# Nanobody substitutions against a Priestia thermonuclease family protein

The target is a thermonuclease family protein from Priestia, or possibly one domain of it.

Target sequence: MRIHVVRVIDGDTIEGEFFKKILEVEVRFKVHFRFMGIDAPEKTGETKPLGLASMEYLKQRIEGKKVKVKVLGKDKYGRWLAYVFFEGVNINDELVEKGYAIYRTY

Starting nanobody (VHH), numbered sequentially along the chain: DVQLQASGGGSVQAGGSLRLSCVASQNLPPGIIMGWYRQVPGSQRERVALIGGRITYYAGSVEGRFTISRDNAKNSIYLQMNNLKPEDSAVYYCRAFGGTDYWGQGTQVTVSS

Predicted structure:
Amino acid sequence: MRIHVVRVIDGDTIEGEFFKKILEVEVRFKVHFRFMGIDAPEKTGETKPLGLASMEYLKQRIEGKKVKVKVLGKDKYGRWLAYVFFEGVNINDELVEKGYAIYRTY
Amino acid sequence: DVQLQASGGGSVQAGGSLRLSCVASQNLPPGIIMGWYRQVPGSQRERVALIGGRITYYAGSVEGRFTISRDNAKNSIYLQMNNLKPEDSAVYYCRAFGGTDYWGQGTQVTVSS
């Protein structure tokens, strides 16, 4: 699905919006999307300088843009777990390849 | 369990250089955050430098003089300390950030006038 990136919350979480037609009415949805399978540094506490760097990179990359998401589920906080694609690039993988996040090990 | 082994401490005159090493006992994820901290007796540990995948951070007091680096093939990080000052004297600790925090044993750095 396609969404508009309203804001980047941190290095692995965004707020996105999209529209759906329900009973002939267009309804706007705003949802927090969590990047599936990766972890960015926390932007608070001991890793704050690195967490802010990851957030700023992601902001520059996709904030205010239209992106494609593949939703795989929801977490316990109600965030939609997704792979995020921009200009044909998997941004989840790009963040890891550029050093702004790591893959989860489970 | 991951164990971290820090080494390379010693005594040096002001203006000198030292290189600290920290080796992990097993492979770590390539982008895991690691860093160096230091502690003077009676004070809290202070953050000196961090390294993530590609990005680094330095405390203002050491920026321009210290360089953190990583060798993933050797599961190691390093701290190159140049133009050392007496106020850099401390016990230096390495740290890896995972699901559980991992700390190395300290290595003493002593800088004399």

All structures and binding effects here are model predictions, and experiments could show something different.

## G52S

The first variant adds a small polar side chain at binder G52 in CDR2. The starting design has no reliable placement on the target, so the glycine has no known contacts. The calculation disfavors the substitution. The serine variant is not reliably placed either, leaving no contacts to explain the result, and the starting sequence remains the working design.

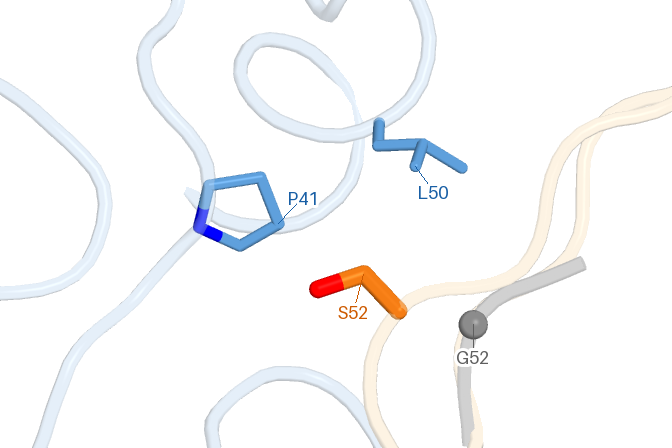
G52S near target P41 and L50, with the old side chain in gray, the new one in orange and target residues in blue. These views use one predicted model apiece and draw its polar contacts as dashes; the description keeps to bonds found in a majority of the models.

## I33H

Binder I33 in CDR1, also without an assignable partner, changes from a branched hydrocarbon to a polar ring. This is predicted to diminish binding. The binding mode stays unresolved, offering no structural explanation, and isoleucine is kept.

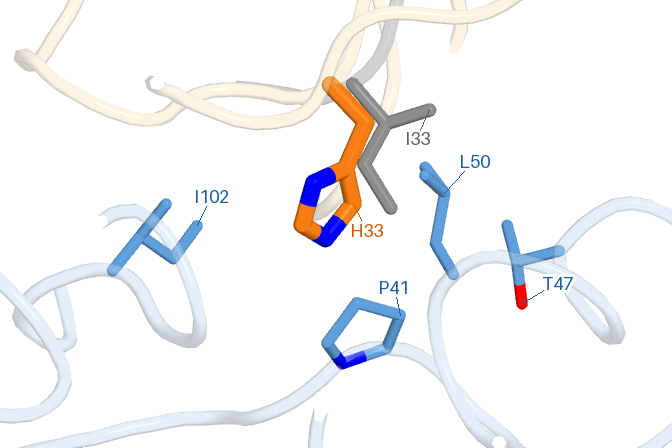
I33H with target P41, T47, L50 and I102.

## L50F

Phenylalanine puts a larger, aromatic side chain in place of binder L50 in CDR2, whose contacts are likewise unknown. The variant is expected to be a weaker binder. It too lacks a dependable complex from which to read a cause, and it is set aside.

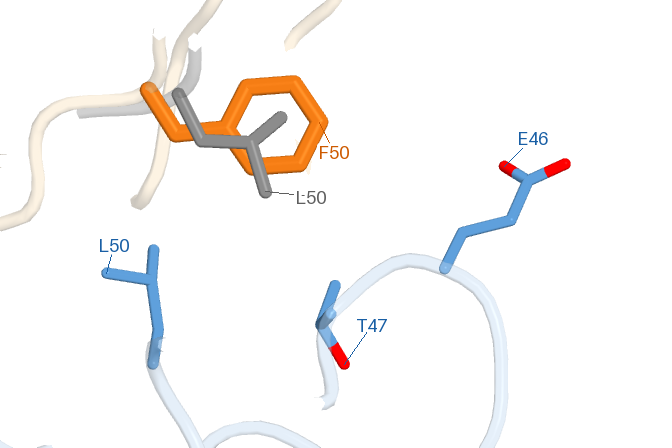
Binder L50F with target E46, T47 and L50.

## I33V/G52W/Y57H

This variant trims binder I33 in CDR1, and in CDR2 replaces G52 with tryptophan and Y57 with histidine. None of the old residues has an established contact. The combination is favored by the calculation and becomes the working design.

A well-defined complex now appears. Binder W52 lies against target P41, L50, Y100, A101 and I102, a largely nonpolar patch formed by loops and a neighboring helix. Binder V33 also meets target L50, and binder H57 rests on target P49. Covering this patch with a broad indole ring plausibly anchors the nanobody, although this variant alone cannot divide the credit among the substitutions.

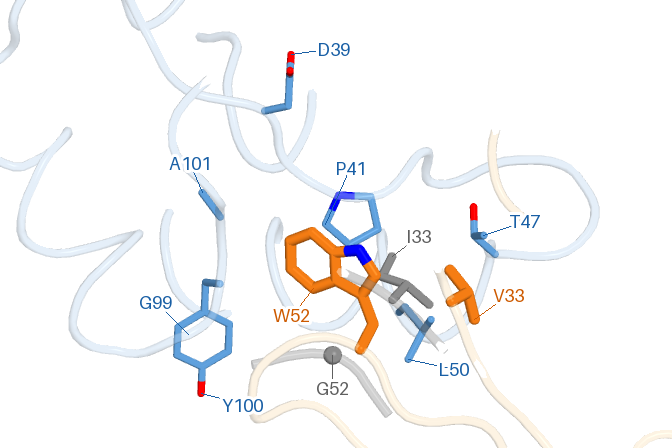
G52W and I33V with target residues including P41, T47, L50, Y100 and A101.

## H57M

Binder H57, which sits against P49 in a target helix, becomes a flexible methionine. The calculation strongly disfavors this, and the complex is no longer well defined. A compact, flat ring may fit the proline better than a mobile chain does, so histidine stays.

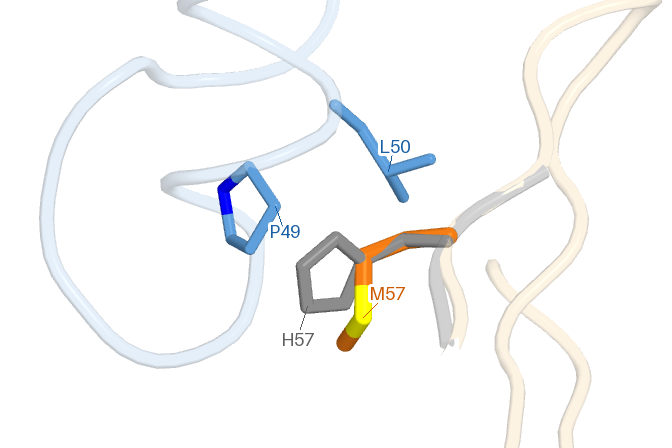
H57M beside target P49 and L50.

## W52L

Leucine keeps binder position 52 hydrophobic but is smaller than the tryptophan that spans target P41, L50 and Y100 through I102. Predicted binding drops sharply, and the model cannot settle on a placement. Nonpolar character alone appears insufficient, probably because leucine cannot reach across the patch. W52 is retained.

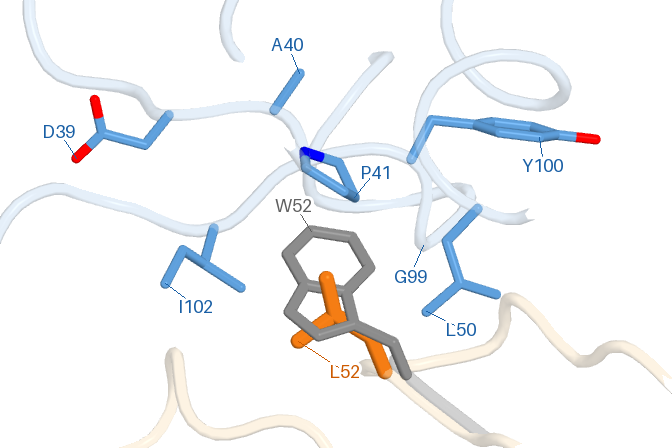
W52L with target residues including P41, L50, Y100 and I102.

## L50I/R54Y/R95D

In CDR2, binder L50 touches target L50, while binder R54 lies against target G99 and shares a backbone-to-backbone hydrogen bond with it. In CDR3, binder R95 forms a salt bridge with target E46. Changing them to isoleucine, tyrosine and aspartate, respectively, is predicted to diminish binding greatly.

No trustworthy complex results, and the working design is unchanged. Aspartate would replace an attraction to target E46 with a like-charge repulsion, a plausible cost, but either CDR2 substitution could also contribute.

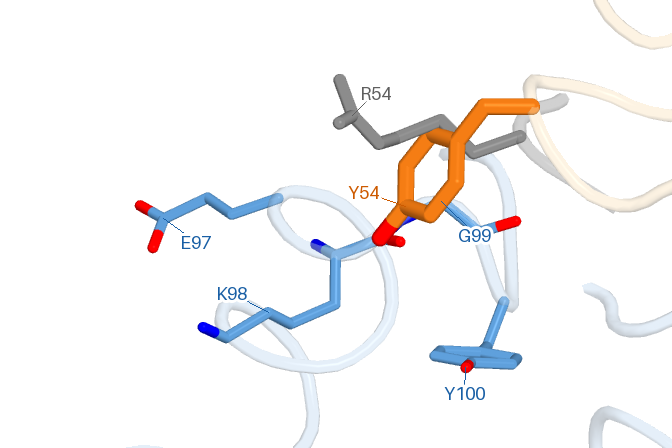
R54Y, with the variant laid onto the earlier design's pose, near target E97, K98, G99 and Y100.

## G31S/R95Y

Binder G31 in CDR1 only grazes target I102, and binder R95 pairs with target E46. With serine and tyrosine in their places, the nanobody is expected to be a much weaker binder, and its position becomes uncertain. Neutral tyrosine cannot form the salt bridge, though the serine's effect is not separated here. Neither substitution is kept.

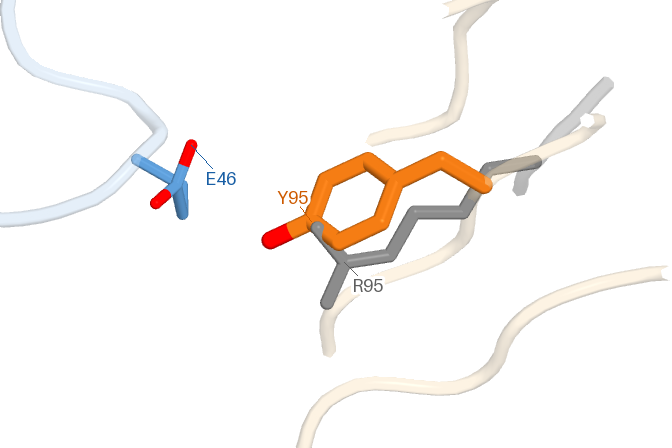
R95Y opposite target E46.

## W52H/I55P/R95Y

This variant alters binder W52 on the nonpolar patch, binder R95 opposite target E46, and binder I55, a CDR2 residue nestled against target L50, A53 and Y100. It is heavily disfavored by the calculation and has no clear binding mode.

Histidine offers less surface than tryptophan, proline constrains the loop backbone, and tyrosine removes the positive charge. Any of these could be responsible, and the working design carries on without them.

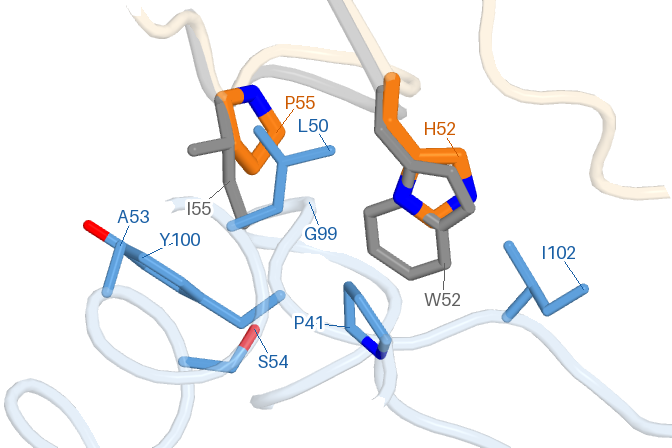
W52H and I55P, with the variant laid onto the earlier design's pose, near target residues including P41, L50, A53 and Y100.

## W52G

Returning binder position 52 to glycine removes the ring that covers target P41, L50 and Y100 through I102, while leaving binder V33 and H57 in place. The reversion is predicted to diminish binding severely, and the defined complex disappears. V33 and H57 therefore seem unable to hold the modelled interface without the tryptophan, which stays.

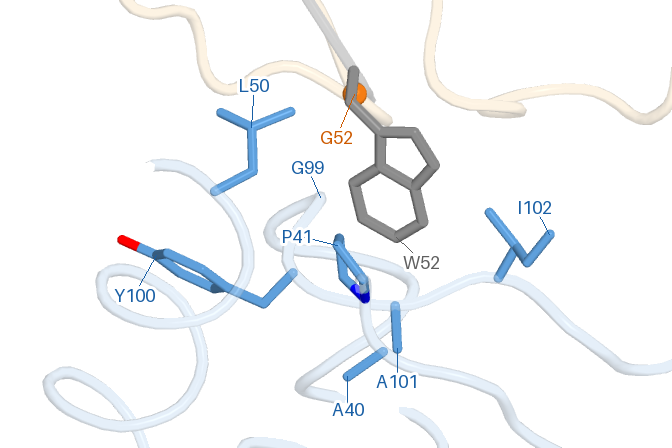
W52G with target residues including P41, L50, Y100, A101 and I102.

## R54S

Binder R54, which touches target G99 and hydrogen bonds to it through the backbone, is shortened to serine. The substitution is predicted to boost binding and joins the working design.

Binder S54 preserves both interactions with target G99 and adds a hydrogen bond to the backbone of target K98. A short hydroxyl side chain likely suits this spot, where a target helix ends and its backbone is accessible. Removing a positive charge near the target lysine may also help.

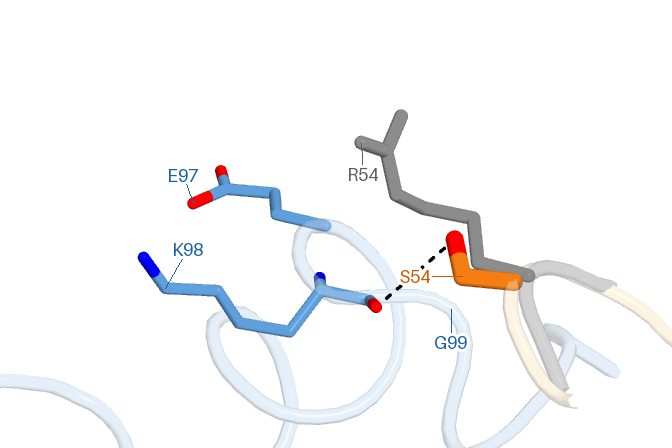
R54S with target E97, K98 and G99.

## W52Y/G53Y/H57Y

Tyrosine goes into three CDR2 positions. In the working design, binder W52 covers its patch and also reaches target A40, binder G53 lightly brushes target G99, and binder H57 rests on target P49. A far weaker binder is expected, and the variant is dropped.

The model finds no convincing placement. Tyrosine might cover the patch less fully at 52 or crowd its neighbors at 53 or 57, but these possibilities cannot be told apart.

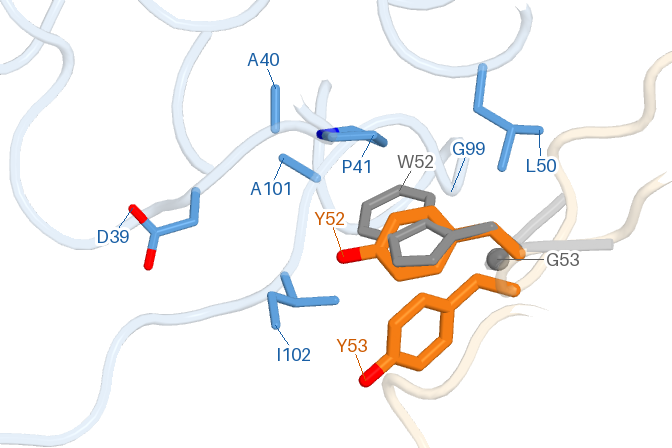
W52Y and G53Y with target residues including A40, P41, L50, G99 and I102.

## R95Y

Here tyrosine replaces binder R95, the salt-bridge partner of target E46, with no accompanying substitution. The calculation disfavors it by a wide margin, and the nanobody loses its defined position. This points to the charge pair as an important anchor, consistent with the earlier variants carrying tyrosine or aspartate here. Arginine remains.

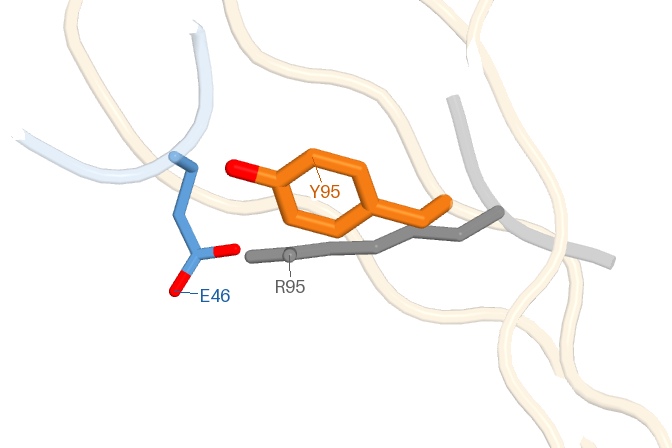
R95Y alone, with target E46.

## I55L

Binder I55, set against target L50, A53 and Y100, becomes its isomer leucine. Predicted binding falls steeply, with no reliable complex to inspect. Since size and hydrophobicity hardly change, shape is the likely issue: isoleucine branches closer to the backbone, which may suit both this niche and the CDR2 conformation. The working design keeps I55.

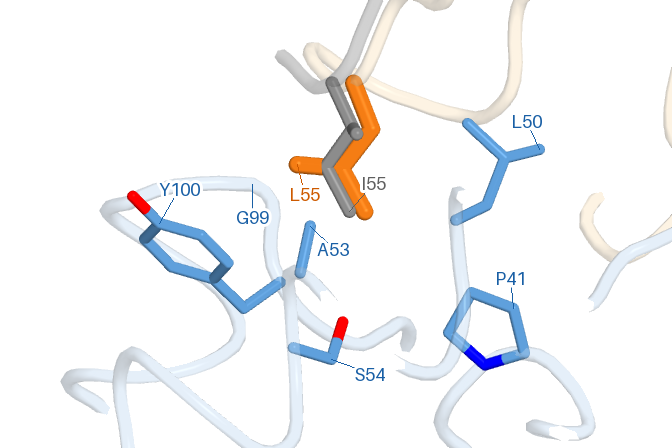
I55L with target residues including L50, A53 and Y100.

## G53R

Binder G53, in only glancing contact with target G99, gains a long, positively charged side chain. The result is expected to be a stronger binder and is the new working design.

Binder R53 hydrogen bonds to the backbone of target V96 and A101 and lies along target G99 and I102. Arginine probably suits the site because its flexible stem can follow the surface while its tip donates hydrogen bonds to backbone carbonyls.

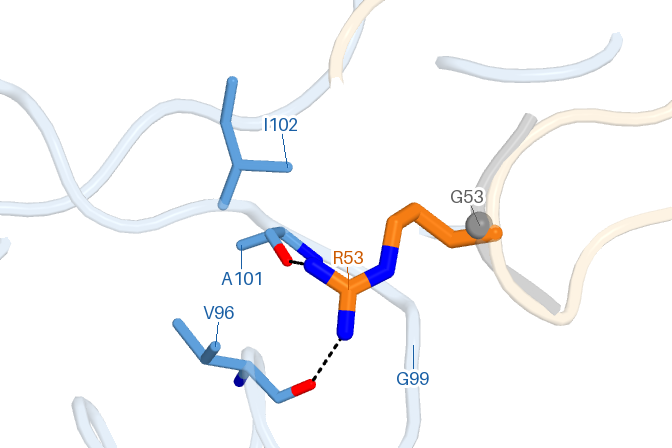
G53R with target V96, G99, A101 and I102.

## F97V

Binder F97 in CDR3 leans on target E46, the partner of binder R95. Shrinking it to valine is strongly disfavored by the calculation, and phenylalanine is kept.

Valine makes only marginal contact with target E46. Elsewhere, binder V33 now touches target T47, and the binder's framework gains hydrogen bonds, from Y37 to target E46 and from R47 to that residue's backbone. These additions apparently cannot make up for the lost ring, which may support the target loop and shelter the salt bridge.

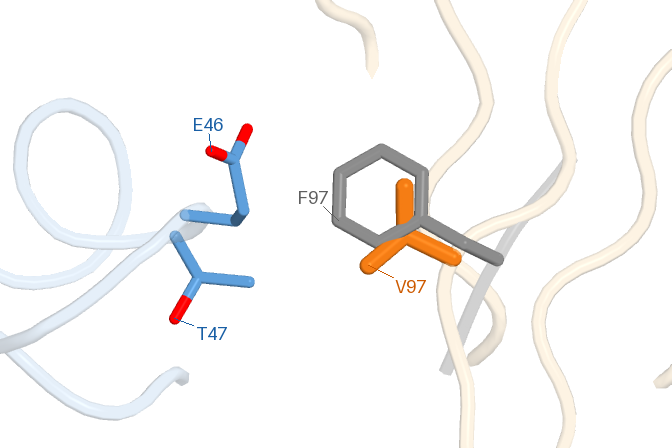
F97V beside target E46 and T47.

## G98K/T100R

Binder G98 and T100 in CDR3, neither in consistent contact with the target, both become positively charged. The pair is predicted to boost binding and is carried forward.

Binder K98 just skims target I102, and binder R100 has no persistent partner, so the contacts do not explain the gain. Altered CDR3 conformation or longer-range electrostatics could contribute, and neither substitution can be credited individually.

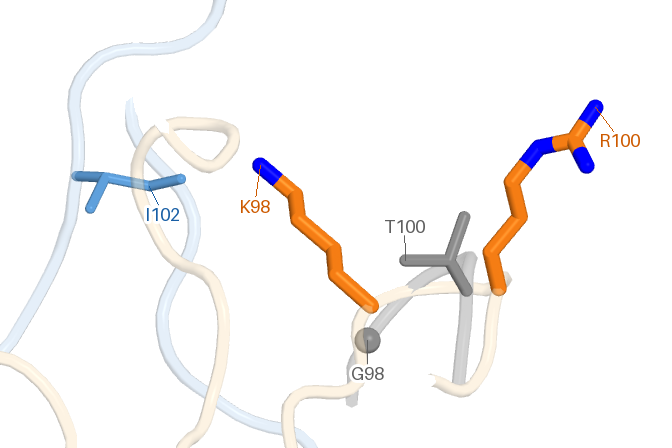
G98K and T100R with target I102.

## The final design

The best design carries I33V/G52W/G53R/R54S/Y57H/G98K/T100R. It is expected to be a much stronger binder than the start, and its interface is modelled with confidence.

Final sequence: DVQLQASGGGSVQAGGSLRLSCVASQNLPPGIVMGWYRQVPGSQRERVALIWRSITHYAGSVEGRFTISRDNAKNSIYLQMNNLKPEDSAVYYCRAFKGRDYWGQGTQVTVSS

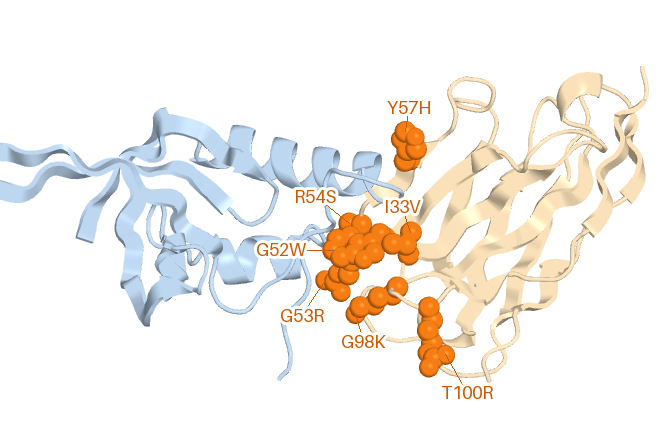
The whole final complex, with the target in pale blue, the binder in pale orange and side chains that differ from the start as orange spheres.

## What the predictions favor against this target

CDR2 carries most of the modelled interface. The predictions favor tryptophan at binder position 52, spanning target P41, L50 and Y100 through I102, and isoleucine at 55 against target L50, A53 and Y100. Binder V33 and L50 add nonpolar contact with target L50, while binder H57 and framework R47 meet target P49.

Along the target backbone, the preference is for hydrogen-bond donors of suitable length. Binder R53 reaches target V96, although its bond to target A101 is not seen in the final model, and the short binder S54 engages target K98 and G99. In CDR3, the predictions favor arginine at 95 to pair with target E46 and phenylalanine at 97 against target E46 and T47. Binder K98 and R100 are favored together, without a clear structural reason.

The substitutions to avoid are those that shrink binder W52 or F97, remove the positive charge at 95, or replace H57 with methionine. Even leucine for isoleucine at 55 carries a large predicted cost, suggesting that this surface selects for side-chain shape as well as hydrophobicity.